Side-chain preferences of an antibody Fv at a lipoyl-binding domain

An exposed strand beside a cluster of lysines poses a mixed chemical problem, since a binder must accommodate backbone hydrogen-bonding groups, nonpolar side chains and positive charge within a small area. The site studied here was such a surface on the lipoyl-binding domain of probable glycine cleavage system H protein 1 from Sulfolobus acidocaldarius. Nothing was measured experimentally; all structures and binding effects were computational predictions.

Target sequence: IATVGITDYAQKKLKDIVGIELPQVGREVTIGEQVAVVESVKAAADIFSPLSGSVLEVNKELQSSPETINKDPYGRGWIFKLK

Starting antibody Fv: VH: QVQLVQSGAEVKKPGASVKVSCKGSGYTFTDHAIHWVRQAPGQRLEWIGEIDPRHGVAYYNQKFKGRVTLTVDISASTAYMELSSLRSEDTAVYYCARRIVLPNFLPYLDVWGQGTLVTVSS VL: DVVMTQSPLSLPVTPGEPASISCRSSQSLVDSDGDSYLNWYLQKPGQSPQLLIYGASNRASGVPDRFSGSGSGTDFTLKISRVEAEDVGVYYCMQVGDLPYTFGQGTKVEIK

Computed backbone of the complex, before any changes:
Amino acid sequence: IATVGITDYAQKKLKDIVGIELPQVGREVTIGEQVAVVESVKAAADIFSPLSGSVLEVNKELQSSPETINKDPYGRGWIFKLK
Amino acid sequence: QVQLVQSGAEVKKPGASVKVSCKGSGYTFTDHAIHWVRQAPGQRLEWIGEIDPRHGVAYYNQKFKGRVTLTVDISASTAYMELSSLRSEDTAVYYCARRIVLPNFLPYLDVWGQGTLVTVSS
Amino acid sequence: DVVMTQSPLSLPVTPGEPASISCRSSQSLVDSDGDSYLNWYLQKPGQSPQLLIYGASNRASGVPDRFSGSGSGTDFTLKISRVEAEDVGVYYCMQVGDLPYTFGQGTKVEIK
Repeated sequence: IATVGITDYAQKKLKDIVGIELPQVGREVTIGEQVAVVESVKAAADIFSPLSGSVLEVNKELQSSPETINKDPYGRGWIFKLK
Repeated sequence: QVQLVQSGAEVKKPGASVKVSCKGSGYTFTDHAIHWVRQAPGQRLEWIGEIDPRHGVAYYNQKFKGRVTLTVDISASTAYMELSSLRSEDTAVYYCARRIVLPNFLPYLDVWGQGTLVTVSS
Repeated sequence: DVVMTQSPLSLPVTPGEPASISCRSSQSLVDSDGDSYLNWYLQKPGQSPQLLIYGASNRASGVPDRFSGSGSGTDFTLKISRVEAEDVGVYYCMQVGDLPYTFGQGTKVEIK
């Protein structure tokens, strides 16, 4: 099981994150496939998968509190989990 | 002998799509982001976006919102830029360029492809 | 978007003479650590852009020492101490501090 988010570098580059499109649980993805979309006040960004696998879980907190990615990108700001 | 080689010139009609490729060689492809920049005739350079396989993110200029998609094929060491719903003002030379980041996080584009002319005409 | 303004837009020079190009940004390009997110490129006729200066003042590998960059905040300058025939082309400043990244209008340097 792998937990996927964006790096501290990436969230700093985007600045204030205001929205996210999460993948469907159960979706099969391949390495390098676009899985999520993050929107900041400055830019839109595609998030792609570092591994092939099936989406096990998504961080639903980000639907209402996407700024959690800015505050804790390696902890509470996780985006999805793969198996 | 780091090199970026782009696909050839394209002629398109308004409303069509174009997909430009950019093949990297002489370096570890996944260690460096690829930027896309265009230049319409007689105009300044314009940043389209960036795909960063190291950080797992592609970034887009909002001017192109919904029309541009950046992808990579890691096994082929190739980046792609697809621009849809083409308009005559999209006529330009499209460049890919490799980003490097120094220890102090100052980004710059050190190697550029040769450019791909995309002409959109009715 | 950060607006980048270059002056002059056209710069005819005599070979062997100095040249100076100004670039101004609509907002500061200096971060809290003092790093300047400004790069300079030269596009020679018929060629792709090539990097000259990164971080306002650092010469890229292989760039002759007659090229120098300076400035901070919103005002930046590229200088060529003695212009050579191979230096003709269009010079662009590029800010990389804030998305979307933006370029100046370009300064066309040509031999008169």

Binder residues carry the prefix H: for the heavy chain or L: for the light chain, and residues without a prefix belong to the target. Numbering is sequential along each chain and follows no antibody convention.

In the starting model, CDR-H2 and the adjoining framework ran along the target strand from Ala44 to Phe48, while CDR-L3 faced Lys13, Lys15 and Lys42. Each trial introduced a mutation into the best design so far, called the working design, and was judged against it.

1. With L:Asp98 to Ser, predicted affinity was lower, and the starting sequence remained the working design. The aspartate, in CDR-L3, had formed salt bridges with Lys15 and Lys42. The variant could not be placed reliably on the target, so its contacts were unknown, but a neutral serine probably could not replace a carboxylate seated between these lysines.

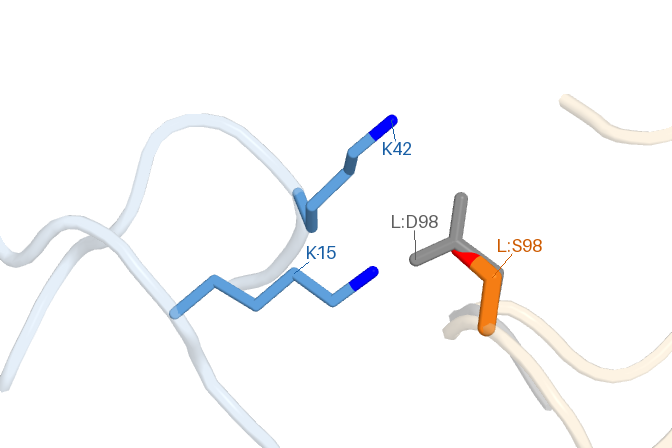
L:Asp98 to Ser is overlaid on the earlier pose near Lys15 and Lys42, with the old side chain gray, the new one orange and target residues blue. Here and below, any dashes link polar atoms that lie close in one sampled model; the description keeps to bonds found in a majority of the models.

2. The variant carrying H:Tyr59 to Asp was predicted to bind worse and was set aside. This CDR-H2 tyrosine had rested against Lys13 and Leu14 of the target helix, and no dependable binding geometry emerged after the mutation. Although an acid might seem a natural partner for lysine, the short, charged aspartate was probably a poor match for leucine and the hydrocarbon part of the lysine side chain.

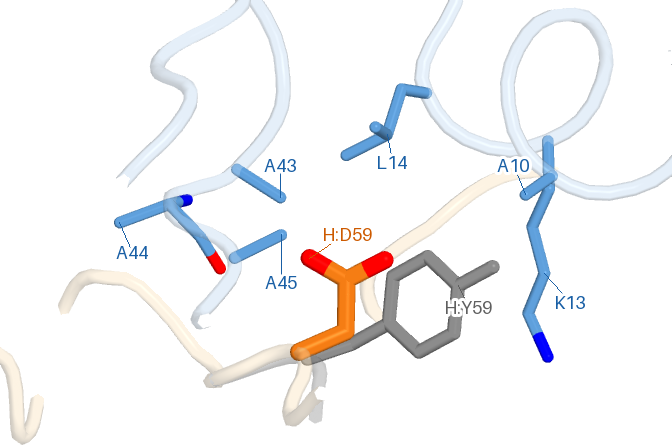
H:Tyr59 to Asp is overlaid on the earlier pose beside Lys13, Leu14 and Ala45.

3. Changing L:Pro100 to Glu was expected to hurt binding, so proline was retained. It had only grazed Lys42, and the position of the mutant on the target was uncertain. Because proline restricts the backbone, its value may have lain in shaping CDR-L3 for the neighbouring residues.

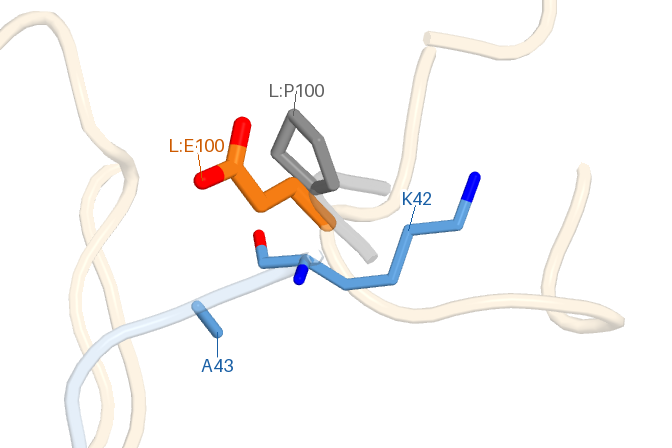
L:Pro100 to Glu is overlaid on the earlier pose near Lys42 and Ala43.

4. L:Tyr101 to Trp scored below the working design and was not adopted. The tyrosine, also in CDR-L3, had made a hydrogen bond to Lys13, whereas the variant yielded no trustworthy model of the complex. Tryptophan is bulkier and has no hydroxyl to accept a hydrogen bond from lysine, and either difference could have contributed.

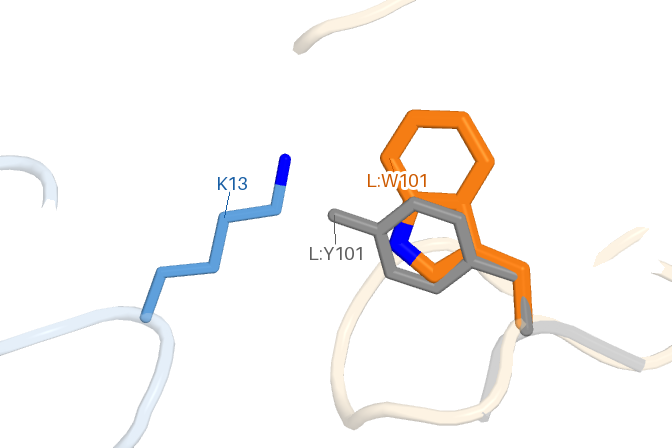
L:Tyr101 to Trp is overlaid on the earlier pose next to Lys13.

5. Predicted affinity was much higher with H:Val57 to Ile, which entered the working design. Valine at this CDR-H2 position had lain against Ile47; isoleucine kept that contact and also reached Ala45. Elsewhere, H:Gln62 gained a hydrogen bond to the backbone of Ser40, and H:His55 lost contact with Thr7 and Tyr9. The added carbon plausibly filled nonpolar space while preserving the β-branched shape that suits an extended backbone.

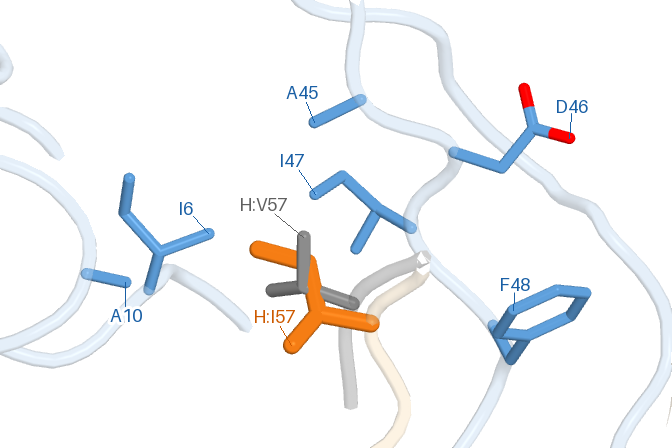
H:Val57 to Ile is shown with Ala45, Ile47 and neighbouring target residues.

6. L:Asp98 to Glu was expected to give a weaker binder, and aspartate stayed. It had formed salt bridges with Lys15 and Lys42 and also pressed against the latter. Glutamate paired with Lys15 and lay along it, but no longer engaged Lys42. Charge alone therefore seemed insufficient, with the shorter acid better placed to serve both lysines.

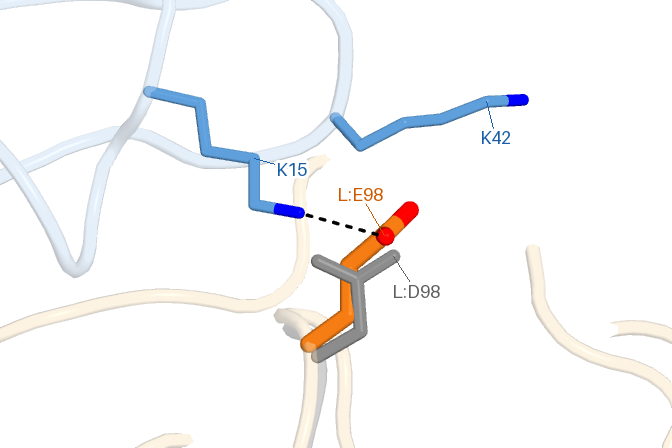
L:Asp98 to Glu is shown beside Lys15 and Lys42.

7. The design with H:Phe105 to Met was predicted to bind better and became the working design. Neither the rigid aromatic ring nor the flexible thioether at this CDR-H3 position touched the target consistently, so the contacts did not explain the gain.

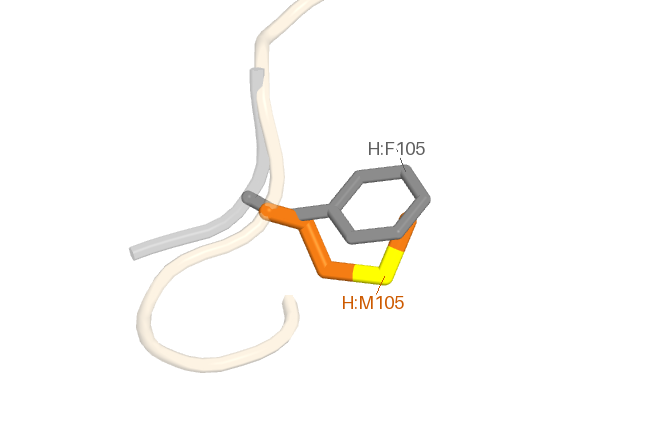
H:Phe105 to Met is shown with no target residue near enough to draw.

8. L:Gly97 to Phe left predicted affinity about the same and was not carried forward. Neither residue made lasting contact with the target from this part of CDR-L3, although H:Tyr60 newly settled against Ala44. The loop apparently had room for a large ring but offered it no partner.

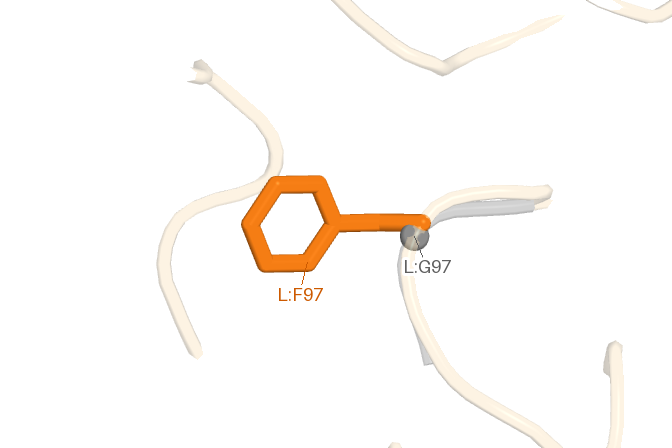
L:Gly97 to Phe is shown with no target residue in drawing range.

9. H:Ala58 to His scored far below the working design and was discarded. The alanine lay within the paired stretch of CDR-H2, where its backbone was hydrogen-bonded to that of Asp46 and it also touched Phe48. The histidine variant had no well-defined placement. An imidazole ring may have been too large for this spot, preventing the close approach that backbone pairing requires.

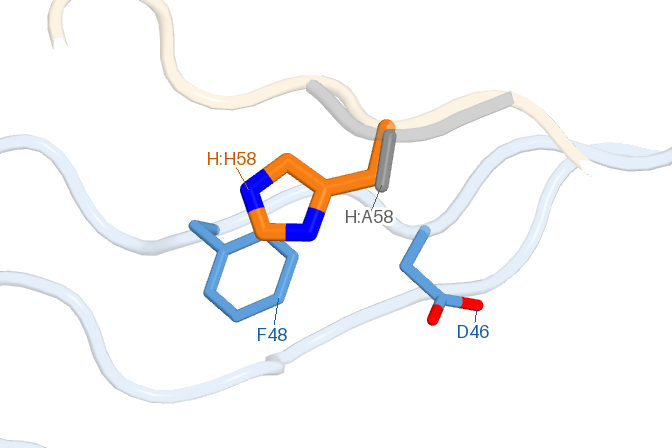
H:Ala58 to His is shown with Asp46 and Phe48.

10. Mutating H:Pro107 to Glu was expected to help binding, and it joined H:Ile57 and H:Met105 in the working design. Proline had made no persistent contact from CDR-H3, whereas glutamate formed a hydrogen bond with Tyr9, and H:Met105 now lay against the same tyrosine. A carboxylate is a good acceptor for a phenolic hydroxyl, and removing proline may also have let the loop adjust. The trial could not separate these effects.

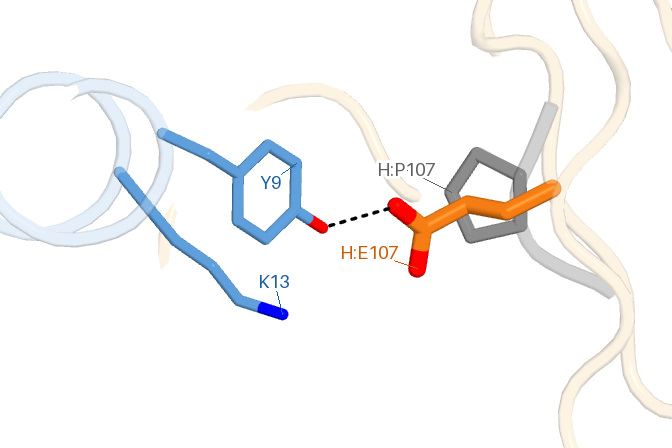
H:Pro107 to Glu is shown near Tyr9 and Lys13.

11. With L:Leu99 to Ser, the Fv was predicted to bind much worse, and leucine was kept. It had extended from CDR-L3 to nestle against Lys13 and Ala43, while the serine variant could not be positioned with confidence. A small polar residue probably left the lysine's hydrocarbon stem and the alanine methyl group uncovered.

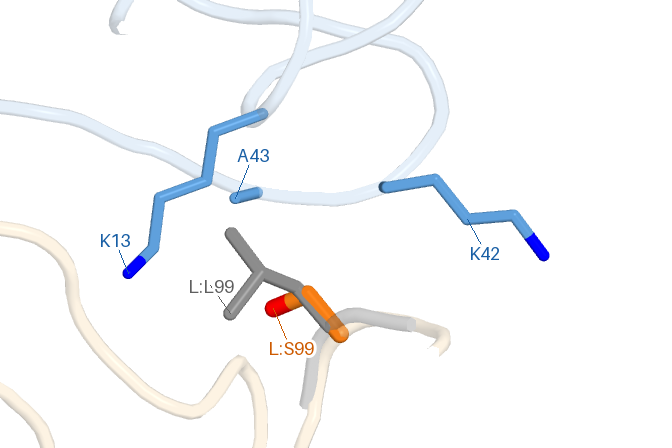
L:Leu99 to Ser is shown among Lys13, Lys42 and Ala43.

12. H:Tyr59 to Met scored about level with the working design, which kept its tyrosine. Methionine preserved the packing against Lys13 and Leu14 and extended it to Ala10. Contacts also appeared between H:His55 and Thr7, H:Ile57 and Ile6, and H:Arg99 and Tyr9, while L:Leu99 lost touch with Ala43. Read alongside the aspartate variant, this suggested that the position needed nonpolar bulk but not necessarily a ring. It also showed that added contacts need not raise predicted affinity.

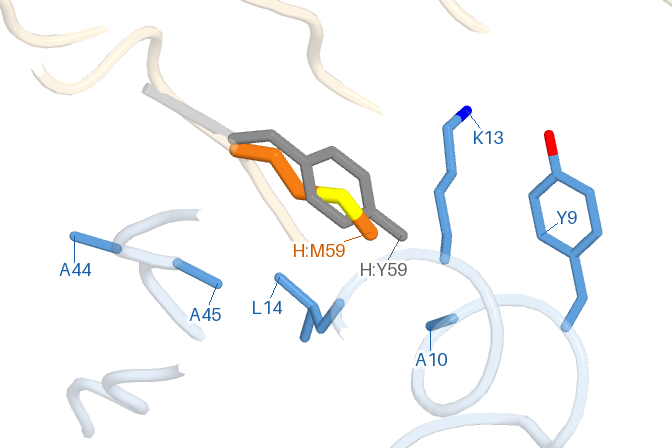
H:Tyr59 to Met is shown with Ala10, Lys13, Leu14 and their neighbours.

13. Predicted affinity was far lower for H:Tyr59 to Pro, which was rejected. Proline touched Ala45 but gave up Lys13 and Leu14. H:Tyr60 gained packing against Ala44 and Ala45, and H:Glu107 exchanged its hydrogen bond to Tyr9 for a salt bridge with Lys13. These gains apparently did not offset the lost cover of the helix, and proline may also have strained the paired backbone.

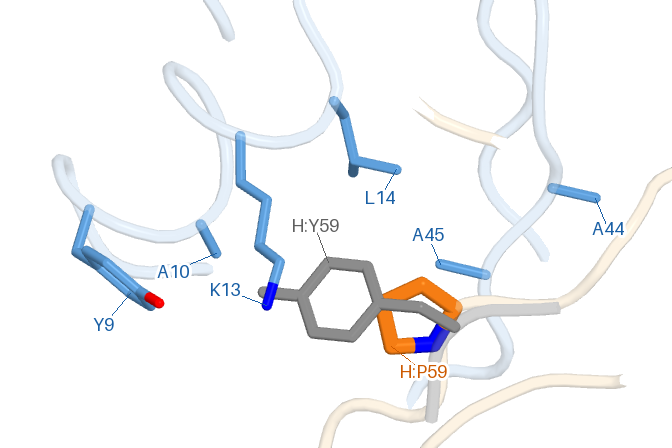
H:Tyr59 to Pro is shown with Tyr9, Lys13, Leu14 and Ala45.

14. L:Leu99 to Glu was expected to make a much weaker binder, leaving the working design unchanged. In place of leucine's fit against Lys13 and Ala43, no reliable bound arrangement was found. As with serine, the likely cause was lost hydrophobic contact, for which a negative charge seemed no substitute even among lysines.

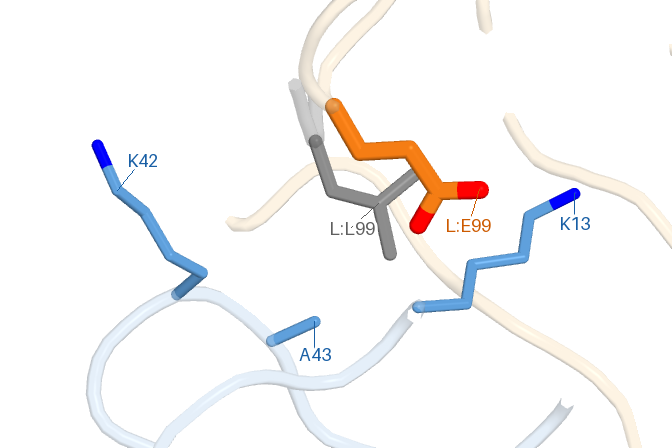
L:Leu99 to Glu is shown beside Lys13, Lys42 and Ala43.

15. The variant with H:Ile57 to Tyr was predicted to bind far worse and was not retained. Isoleucine had fitted against Ala45 and Ile47. Tyrosine kept Ile47, lost Ala45, reached Ile6 and Ala10, and hydrogen-bonded to the backbone of Thr7. In addition, H:Tyr59 met Ala45 and H:Glu107 formed a salt bridge with Lys13. The contacts alone did not account for so large a loss, though the ring may have been too big to sit comfortably beside the paired strands.

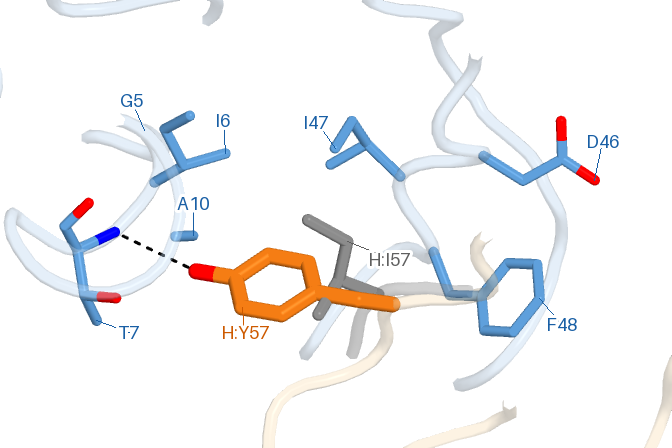
H:Ile57 to Tyr is shown with Ile6, Thr7, Ala10 and Ile47.

The best design overall combined H:Val57 to Ile, H:Phe105 to Met and H:Pro107 to Glu. It was predicted to bind far better than the starting Fv, and its interface was modelled with confidence.

Final design: VH: QVQLVQSGAEVKKPGASVKVSCKGSGYTFTDHAIHWVRQAPGQRLEWIGEIDPRHGIAYYNQKFKGRVTLTVDISASTAYMELSSLRSEDTAVYYCARRIVLPNMLEYLDVWGQGTLVTVSS VL: DVVMTQSPLSLPVTPGEPASISCRSSQSLVDSDGDSYLNWYLQKPGQSPQLLIYGASNRASGVPDRFSGSGSGTDFTLKISRVEAEDVGVYYCMQVGDLPYTFGQGTKVEIK

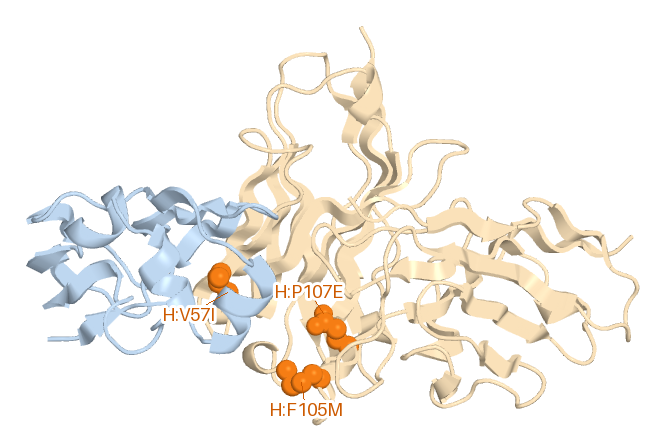
The final complex is shown with the target pale blue, the binder pale orange and the side chains that differ from the start as orange spheres.

Along the target strand, the predictions favoured backbone pairing of H:Gly56, H:Ala58 and H:Tyr60 with Phe48, Asp46 and Ala44, respectively. The preferred side chains were a medium-sized, branched hydrophobe at H:57, a small residue at H:58, and a long, largely nonpolar one at H:59, where tyrosine and methionine served about equally. In CDR-H3, they favoured glutamate at H:107 as a partner for Tyr9 and methionine at H:105, although the benefit of methionine preceded its contact with that residue.

Around the lysines, the predictions favoured a short acid at L:98, hydrophobic leucine at L:99, proline at L:100 and hydrogen-bonding tyrosine at L:101. Salt bridges from H:Glu50 to Lys13 and from H:Lys65 to Glu39 were also present in the final model but were not tested by mutation. The changes to avoid, on these predictions, were bulky rings at H:57 or H:58, proline at H:59, a longer or neutral side chain at L:98, and small polar or acidic residues in place of the nonpolar packing around Lys13.